Nanobody design against a corrinoid adenosyltransferase

The surface covered by the binder was a largely helical face of a corrinoid adenosyltransferase from Bacteroidota, where acidic side chains and arginines lay among hydrophobic patches. The binder was a 126-residue nanobody. All structures and outcomes here were computational predictions, untested by experiment.

Target sequence: MKVYTKTGDDGTTSLIGGKRVKKNNPRLETYGTIDELNSYLGLIASYHISTAIDEFILDIQKKLMLVSSHIANEDKKIVLPDIEINDITIIENKIDELSESLPTLNSFVIPGGSQTAAFCNITRTVCRRAERNLISLNEIANVSALHIQYFNRLSDFLFVLGRYSFVSSNLKEIYWNGK

Starting nanobody: QVQLQESGGGLVQAGGSLRLSCAASGGSLSNYNLAWFRQAPGKAREFAAGIAAPEGPTDYEDSVKGRFTISRDNAKNTMYLQMNSLKPEDTAVYYCAAGYYLPGRSLSYEYNYYYWGKGTQVTVSS

Modelled complex:
């Protein structure tokens, strides 16, 4: 965590250190994509879909910081706190909870339609890129299977959250046949 | 959460057939992509066959195409794997798996599957 919070200098120093390899280092790509994802989660939280969702997003953001710390830990000498299998279960349960209030999956899926839903969809695409980054990194370094699973579930949560935010928005408006 | 239970494994001679079943409890499978993965001794778990919600399409690993047929019966909350022309290299523990049907999800990617059975042994003797 502290190594991560100092990386404004370290990320810049690595780039200033002048190695082209560092710019396209899979570890750096993964770290940067997770940082981007975390920023978009903050943006989604700023729409305040609900207090419970805001708190859940904050918990996700904290878990992403744990993953980022592990990704930055190249030499593996530092013992760091990490996500656990229960963190996967927690996301899976939230997906189930939100899905209960949504039309069936064989209904028309509406991507976007509001800023909140659109940013959930954008954030999902960033999360899927982070998962691909972890898979690529795992080819040359050991990446925890729990990390890959977490991002896989998180992208599903973002899809469901986008639908949920749209449906919740429609419930606040007078129903009309348009959209 | 959904719980999965495999059955139908066993010992069979090369060239023989088996039909695996995967029954679900605790939830309906109808909105799930379903798959069979297998793990031979000392090897990584690998995709064998998958079927998308609600009724397909299907996908198969090249080594089992034409010999294995995956199917689902959503009314019985059950998935099947018909395995014909079995070879000794098909010897493995076979796992059933289920994951939410979402746009862009590959049937062959193991991390797309949330729920897994405990596996059933298939042994093909030469």
């Amino acid at each position: 965590m502290k190594v991560y919070t100092k990386t404004g200098d370290d990320g810049t120093t690595s780039l200033i250190g002048g190695k082209r390899v560092k710019k396209n280092n899979p570890r750096l790509e993964t770290y940067g994509t997770i940082d981007e994802l975390n920023s978009y989660l903050g943006l989604i939280a700023s729409y305040h879909i609900s207090t419970a969702i805001d708190e859940f997003i904050l918990d996700i953001q904290k878990k992403l910081m744990l993953v980022s710390s592990h990704i930055a830990n190249e030499d593996k000498k530092i013992v760091l706190p990490d996500i656990e299998i229960n963190d996967i279960t927690i996301i899976e349960n939230k997906i189930d909870e939100l899905s209960e209030s949504l039309p069936t999956l064989n209904s028309f899926v509406i991507p976007g339609g509001s800023q909140t839903a659109a940013f959930c969809n954008i954030t999902r695409t960033v999360c899927r890129r982070a998962e691909r980054n972890l898979i690529s990194l795992n080819e040359i370094a050991n990446v925890s299977a729990l990390h890959i699973q977490y991002f896989n579930r998180l992208s599903d949560f973002l899809f469901v959250l986008g639908r949920y935010s749209f449906v919740s928005s429609n419930l606040k408006e007078i129903y009309w046949n348009g959209k | 959460q959904v719980q999965l239970q495999e059955s139908g494994g066993g010992l069979v001679q090369a060239g023989g057939s088996l039909r695996l079943s995967c029954a679900a409890s605790g939830g309906s499978l109808s909105n799930y992509n379903l798959a069979w993965f297998r793990q031979a001794p000392g090897k990584a778990r690998e995709f064998a066959a998958g079927i998308a919600a609600p009724e397909g399409p299907t996908d198969y690993e090249d080594s089992v195409k034409g010999r294995f047929t995956i199917s689902r019966d959503n009314a019985k909350n059950t998935m099947y794997l018909q395995m014909n022309s079995l070879k000794p290299e098909d010897t493995a523990v076979y796992y059933c798996a289920a994951g939410y049907y979402l746009p862009g999800r590959s049937l062959s990617y193991e991390y797309n599957y949330y729920y897994w059975g405990k596996g059933t042994q298939v042994t093909v003797s030469s």

Residues are numbered sequentially along each chain, without an antibody numbering scheme. At the start, the binder's third hypervariable loop, CDR3, made nearly all the contacts. Each variant was compared with the parent sequence, meaning the best design up to that point, and its edits were kept only if it ranked better.

1. The first variant combined Y101F and Y115F, removing hydroxyls from CDR3 tyrosines that grazed target L105 and D96, respectively. It ranked worse. The model could not place the binder reliably, and the effects of the edits could not be separated.

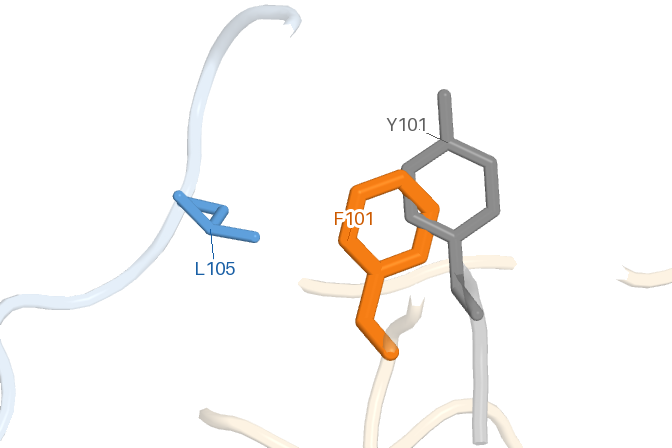
Y101F near target L105, with the old side chain in gray, the new one in orange and target residues in blue. Here and below, any dashes link polar atoms that lie close in one sampled model; some don't hold up in repeat predictions, and the text doesn't count them.

2. Y115M put a flexible methionine in place of the ring that brushed target D96. The calculation disfavored it. No dependable binding geometry emerged, so the tyrosine may have mattered more than its slight contact suggested.

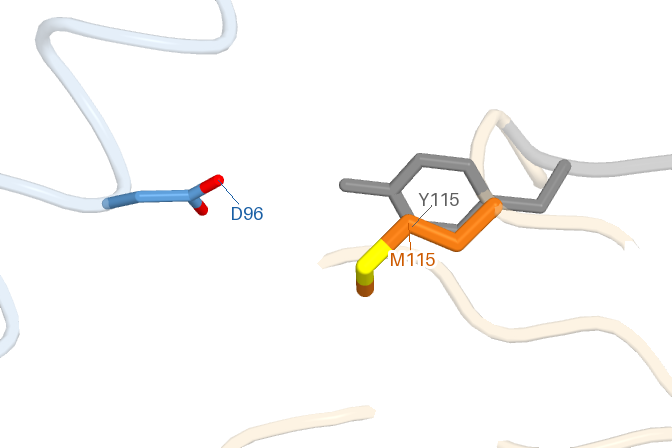
Y115M beside target D96.

3. Y114R replaced a CDR3 tyrosine that lay against target E92, I95, R153 and D156 and hydrogen-bonded to D156. Predicted binding was weaker. The binder's placement became uncertain; despite the nearby acids, arginine was probably a poor substitute for a ring beside target I95 and R153.

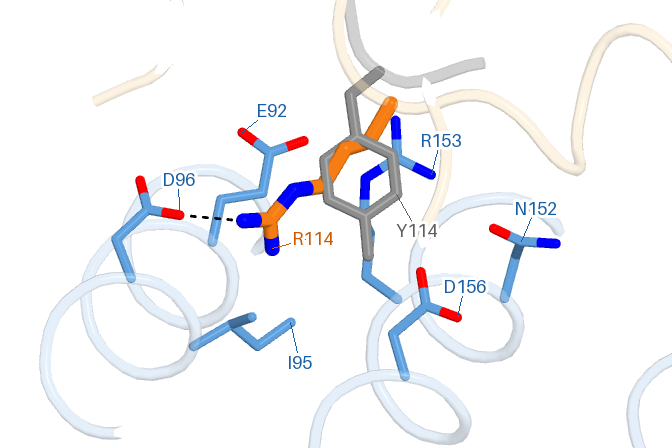
Y114R among target E92, I95, R153 and D156.

4. Y100L and Y109W were made together in CDR3. Binder Y100 had rested on target I95, while Y109 had touched target E131 and I135 and hydrogen-bonded to E131. The pair was predicted to impair binding. Without a trustworthy model of the complex, neither edit could be singled out.

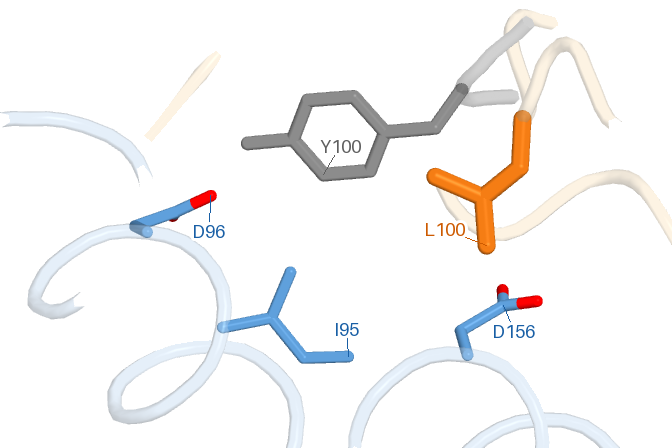
Y100L laid onto the parent's pose, with target I95, D96 and D156.

5. L102N exchanged a CDR3 leucine, in contact with target D156 and F159, for a polar residue of similar size. This variant ranked far better and became the parent sequence. The asparagine hydrogen-bonded to target R124, S155 and D156 and to the S155 backbone. An amide both donates and accepts hydrogen bonds, so it likely satisfied polar groups that leucine could only cover. Elsewhere, binder N31 bonded to the target L105 backbone, Y100 bonded to target R163 and Y101 met target F159, while Y109 lost its bond to target E131.

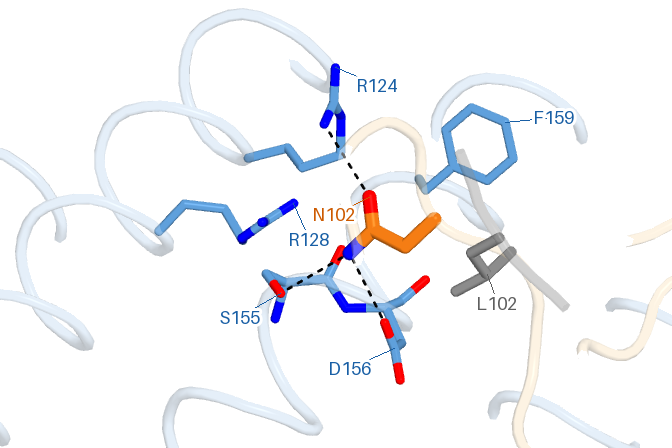
L102N with target R124, R128, S155, D156 and F159.

6. Y32N in CDR1 was paired with Y114D. Binder Y32 had hydrogen-bonded to target D96, and Y114 still lay among target E92, I95, R153 and D156. Predicted binding was far weaker, and the model found no convincing arrangement. A carboxylate near target E92 and D156 was plausibly repelled, although this variant did not isolate that effect.

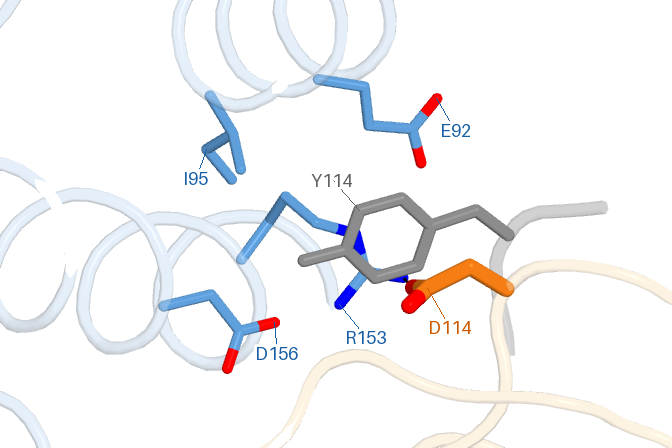
Y114D among target E92, I95, R153 and D156.

7. Y32H placed a smaller ring where tyrosine had bonded to target D96. The ranking was essentially unchanged, so the parent kept its tyrosine. Histidine made no lasting contact with the target, suggesting that the bond was dispensable.

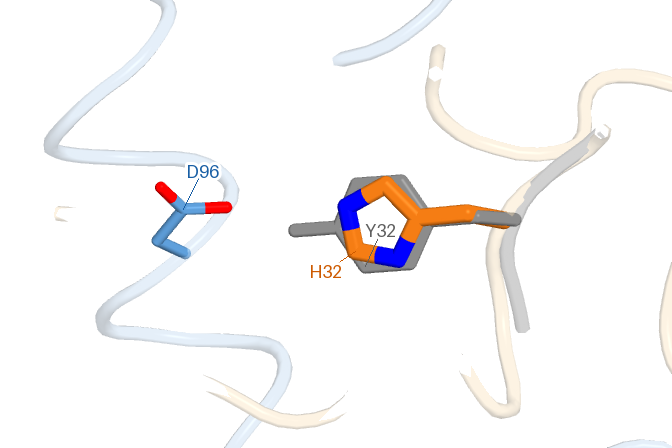
Y32H near target D96.

8. Y32K brought a positive charge to the same position, again replacing the tyrosine bonded to target D96. The calculation neither favored nor disfavored it. Lysine only skimmed D96; meanwhile binder Y101 gained contact with target F108, and Y100 lost its bond to target R163. A complementary charge apparently offered little without close pairing.

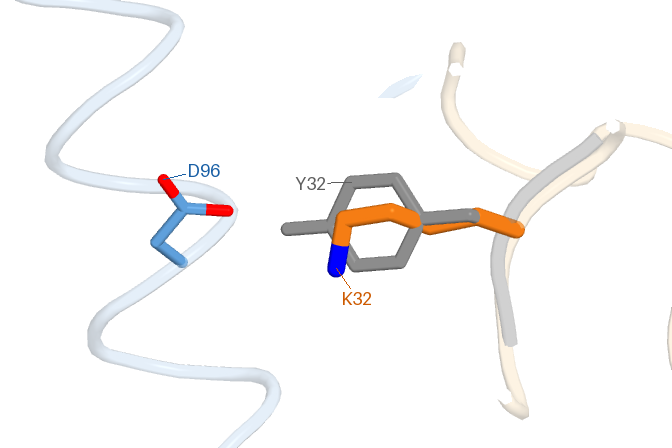
Y32K near target D96.

9. Y100F came with Y111A, also in CDR3. Binder Y100 had lain against target I95, S99, F159 and V160 and bonded to R163; Y111 had touched target N152 and bonded through its backbone to target R153. The variant was predicted to bind worse. Phenylalanine lost the R163 bond and the F159 contact, while alanine kept the backbone bond but no longer reached N152. Either edit could have been responsible.

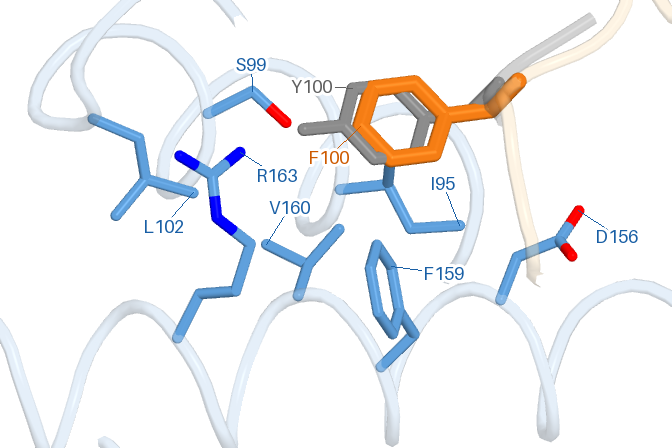
Y100F with target I95, S99, F159, V160 and R163.

10. Y101F was now made alone, at a tyrosine resting on target L105 and F159. Predicted binding stayed about level, and the edit was not kept. Phenylalanine preserved both contacts, so the hydroxyl seemed unnecessary. This cast suspicion on Y115F in variant 1, though the parent had differed there.

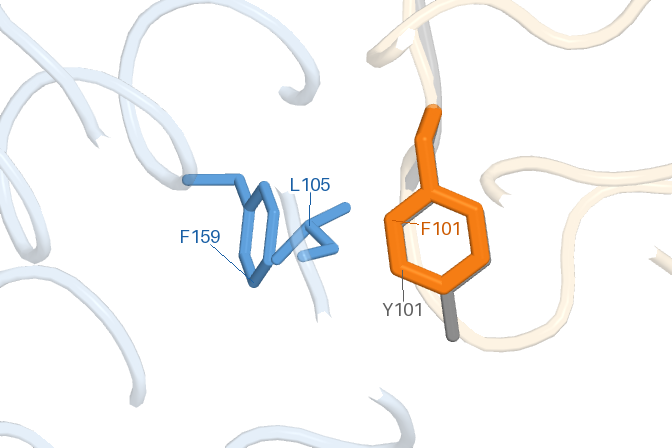
Y101F against target L105 and F159.

11. N102Y substituted a large ring for the asparagine bonded to target R124, S155 and D156. It ranked worse. Tyrosine leaned on target D156, F159 and V160 without reproducing those bonds, and binder Q1, N31 and Y32 also lost hydrogen bonds. New contacts from binder P103 and Y109 evidently did not compensate. As with leucine, bulk seemed less useful here than a compact polar group.

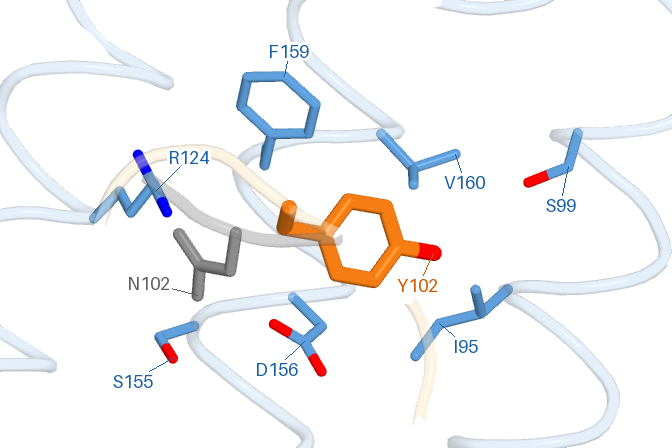
N102Y with target R124, S155, D156, F159 and V160.

12. Y113V altered a CDR3 residue whose contact was a backbone hydrogen bond to target R153. The calculation disfavored the edit. That bond survived and binder Y100 gained one to target S99, but binder N31, Y100 and Y111 lost contacts with target L105, R163 and N152, respectively. The effect was probably indirect, through the shape of the loop.

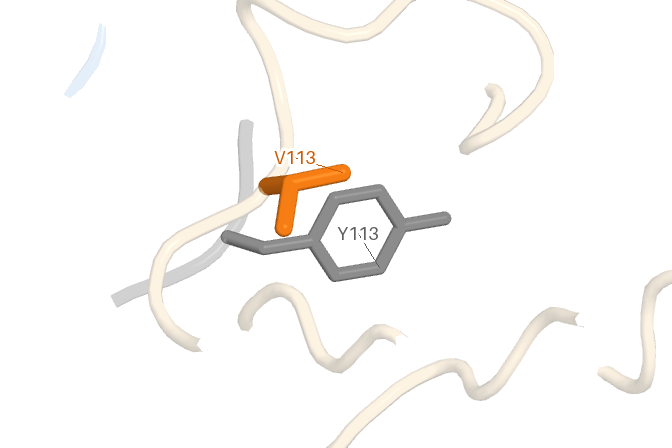
Y113V, with no target residue close enough to be drawn.

13. Y100H shrank the ring that lay on target I95, S99, F159 and V160 and bonded to R163. The edit was predicted to improve binding and joined L102N in the parent sequence. Histidine kept the hydrophobic contacts and hydrogen-bonded to target S99 instead of R163. Binder S30 also gained a bond to target T104, while Y114 stopped packing against target D156. A small polar ring likely suited a hydrophobic patch bordered by serine.

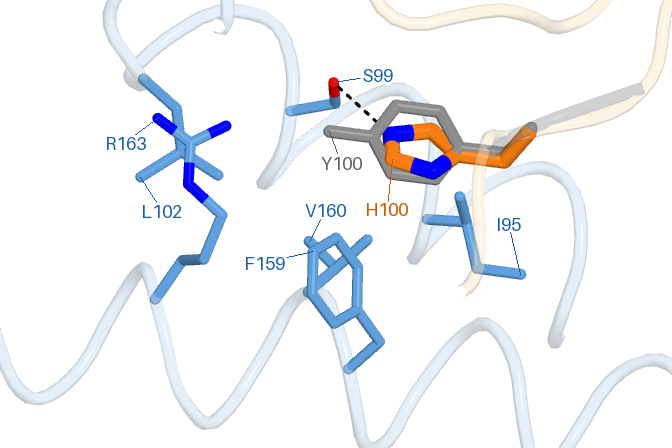
Y100H with target I95, S99, F159, V160 and R163.

14. Y113I replaced a tyrosine that by now only brushed target R153. The variant ranked far worse. Isoleucine made a backbone bond to R153, and binder H100 and Y114 settled against target D156, but binder S30 and N31 lost their bonds to target T104 and L105, and H100 left target F159. Valine and isoleucine both branch next to the backbone, which may have distorted CDR3; direct contacts did not explain the size of the drop.

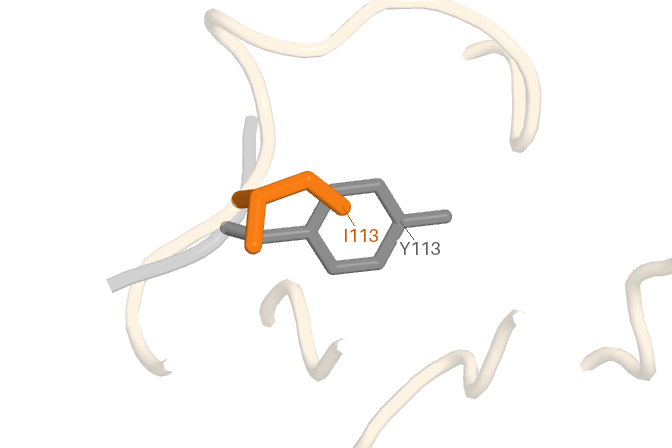
Y113I, with no target residue near enough to be shown.

15. Y114V removed the ring that touched target E92, I95 and R153 and bonded to D156. Weaker binding was predicted. Valine still met E92 and R153 but lost I95 and the D156 bond. Binder H100 traded target S99 and F159 for D96 and D156, and S30 lost its bond to target T104. Tyrosine's reach and hydroxyl both seemed useful, consistent with the arginine and aspartate variants.

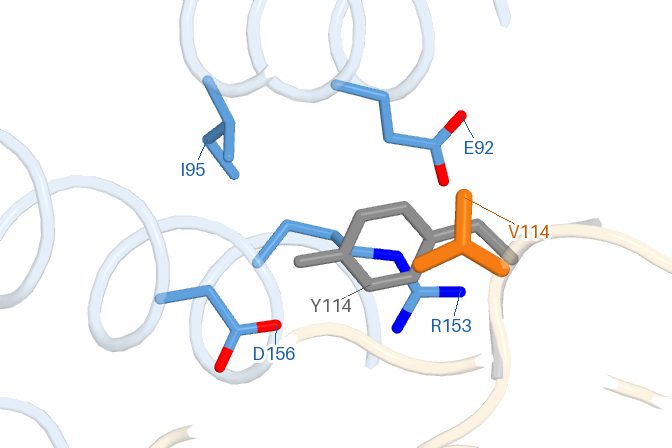
Y114V among target E92, I95, R153 and D156.

16. N102D turned the amide bonded to target R124, S155 and D156 into a carboxylate. The calculation strongly disfavored it. Aspartate formed salt bridges with target R124 and R128, but lost the bonds to S155 and D156 and sat close to the negative charge of D156. Repulsion and the missing hydrogen-bond donor probably outweighed the salt bridges.

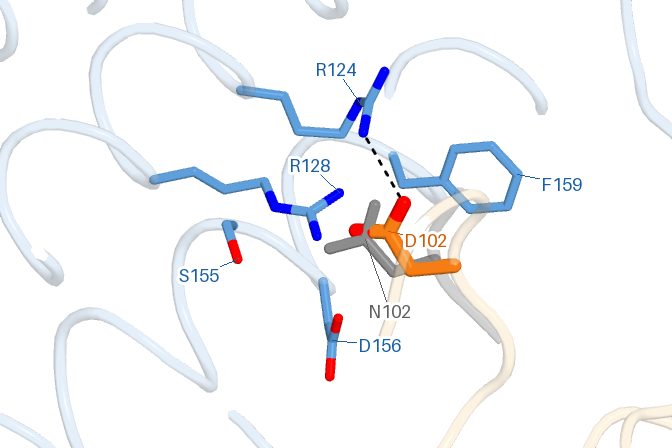
N102D with target R124, R128, S155, D156 and F159.

17. P57I in CDR2 accompanied Y111L. The proline had no persistent target contact, while binder Y111 had touched target I148 and N152 and made a backbone bond to R153. Predicted binding was stronger, and both edits entered the parent sequence. Binder I57 rested on target F108, and L111 met target Q149 and N152 while keeping the backbone bond. Binder P54 moved from target L105 to S107, and E55 formed a backbone-to-backbone bond with target N106. Closer engagement of this target loop may have helped, but neither edit was tested alone.

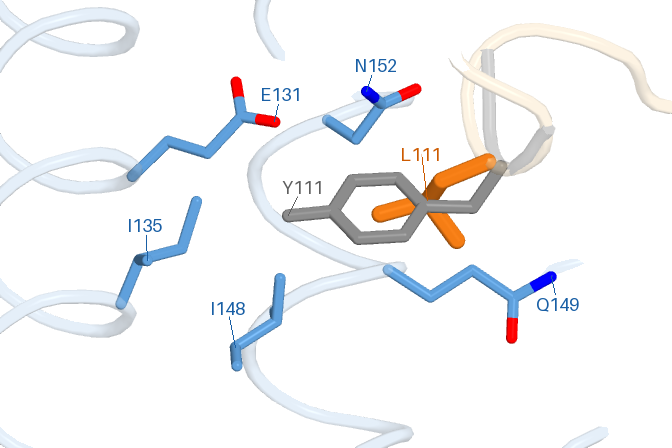
Y111L with target I148, Q149 and N152.

18. N31G in CDR1 was combined with G104E in CDR3. Binder N31 had touched target L105 and bonded to the backbones of target P103 and L105; binder G104 had made a backbone bond to target R128. The variant was predicted to bind worse. Glycine scarcely reached L105, and glutamate kept the backbone bond without adding a salt bridge. Binder S30 lost target T104, and R105 lost its packing on target N152. The loosened CDR1 was a plausible cause, though G104E could also have contributed.

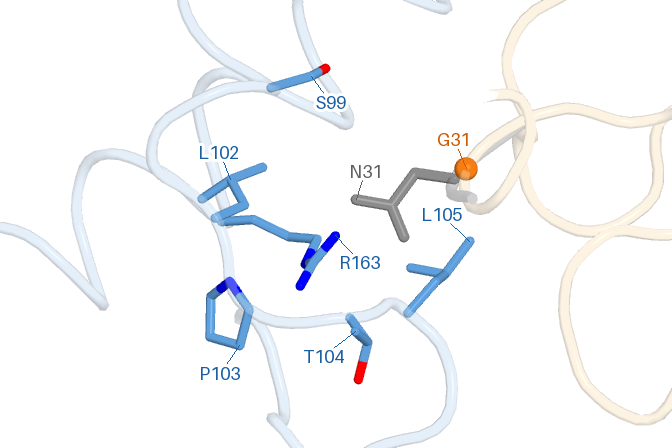
N31G beside target P103, T104 and L105.

The best design overall was variant 17, carrying P57I, Y100H, L102N and Y111L. It ranked far better than the starting nanobody, and its interface was modelled with confidence.

Final nanobody: QVQLQESGGGLVQAGGSLRLSCAASGGSLSNYNLAWFRQAPGKAREFAAGIAAPEGITDYEDSVKGRFTISRDNAKNTMYLQMNSLKPEDTAVYYCAAGHYNPGRSLSYELNYYYWGKGTQVTVSS

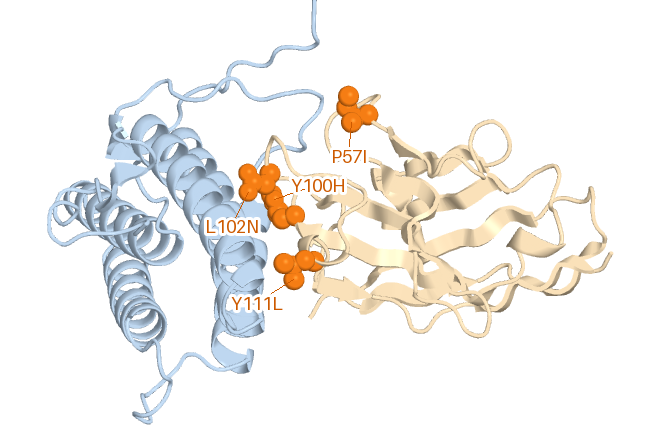
The final complex, with the target in pale blue, the binder in pale orange and side chains that differ from the start as orange spheres.

For this target, the predictions favored a CDR3 matched closely to mixed polar and hydrophobic surroundings. The clearest preference was at binder position 102, for a compact, neutral donor and acceptor among target R124, S155 and D156. Position 100 favored histidine, covering target I95, F159 and V160 while bonding to S99. Position 114 favored tyrosine, spanning target I95 and D156. Tyrosine was also the safest choice at 113 and 115, whereas 101 accepted either tyrosine or phenylalanine and 32 tolerated histidine or lysine.

Hydrophobic side chains at binder 57 and 111 were favored as a pair. Binder S30, N31 and CDR2 held the target loop from P103 to F108, and the unedited binder R105 formed salt bridges with target E131 and D156. The predictions argued against hydrophobic bulk or negative charge at binder 102, valine or isoleucine at 113, and trading the ring at 114 for a small or charged side chain.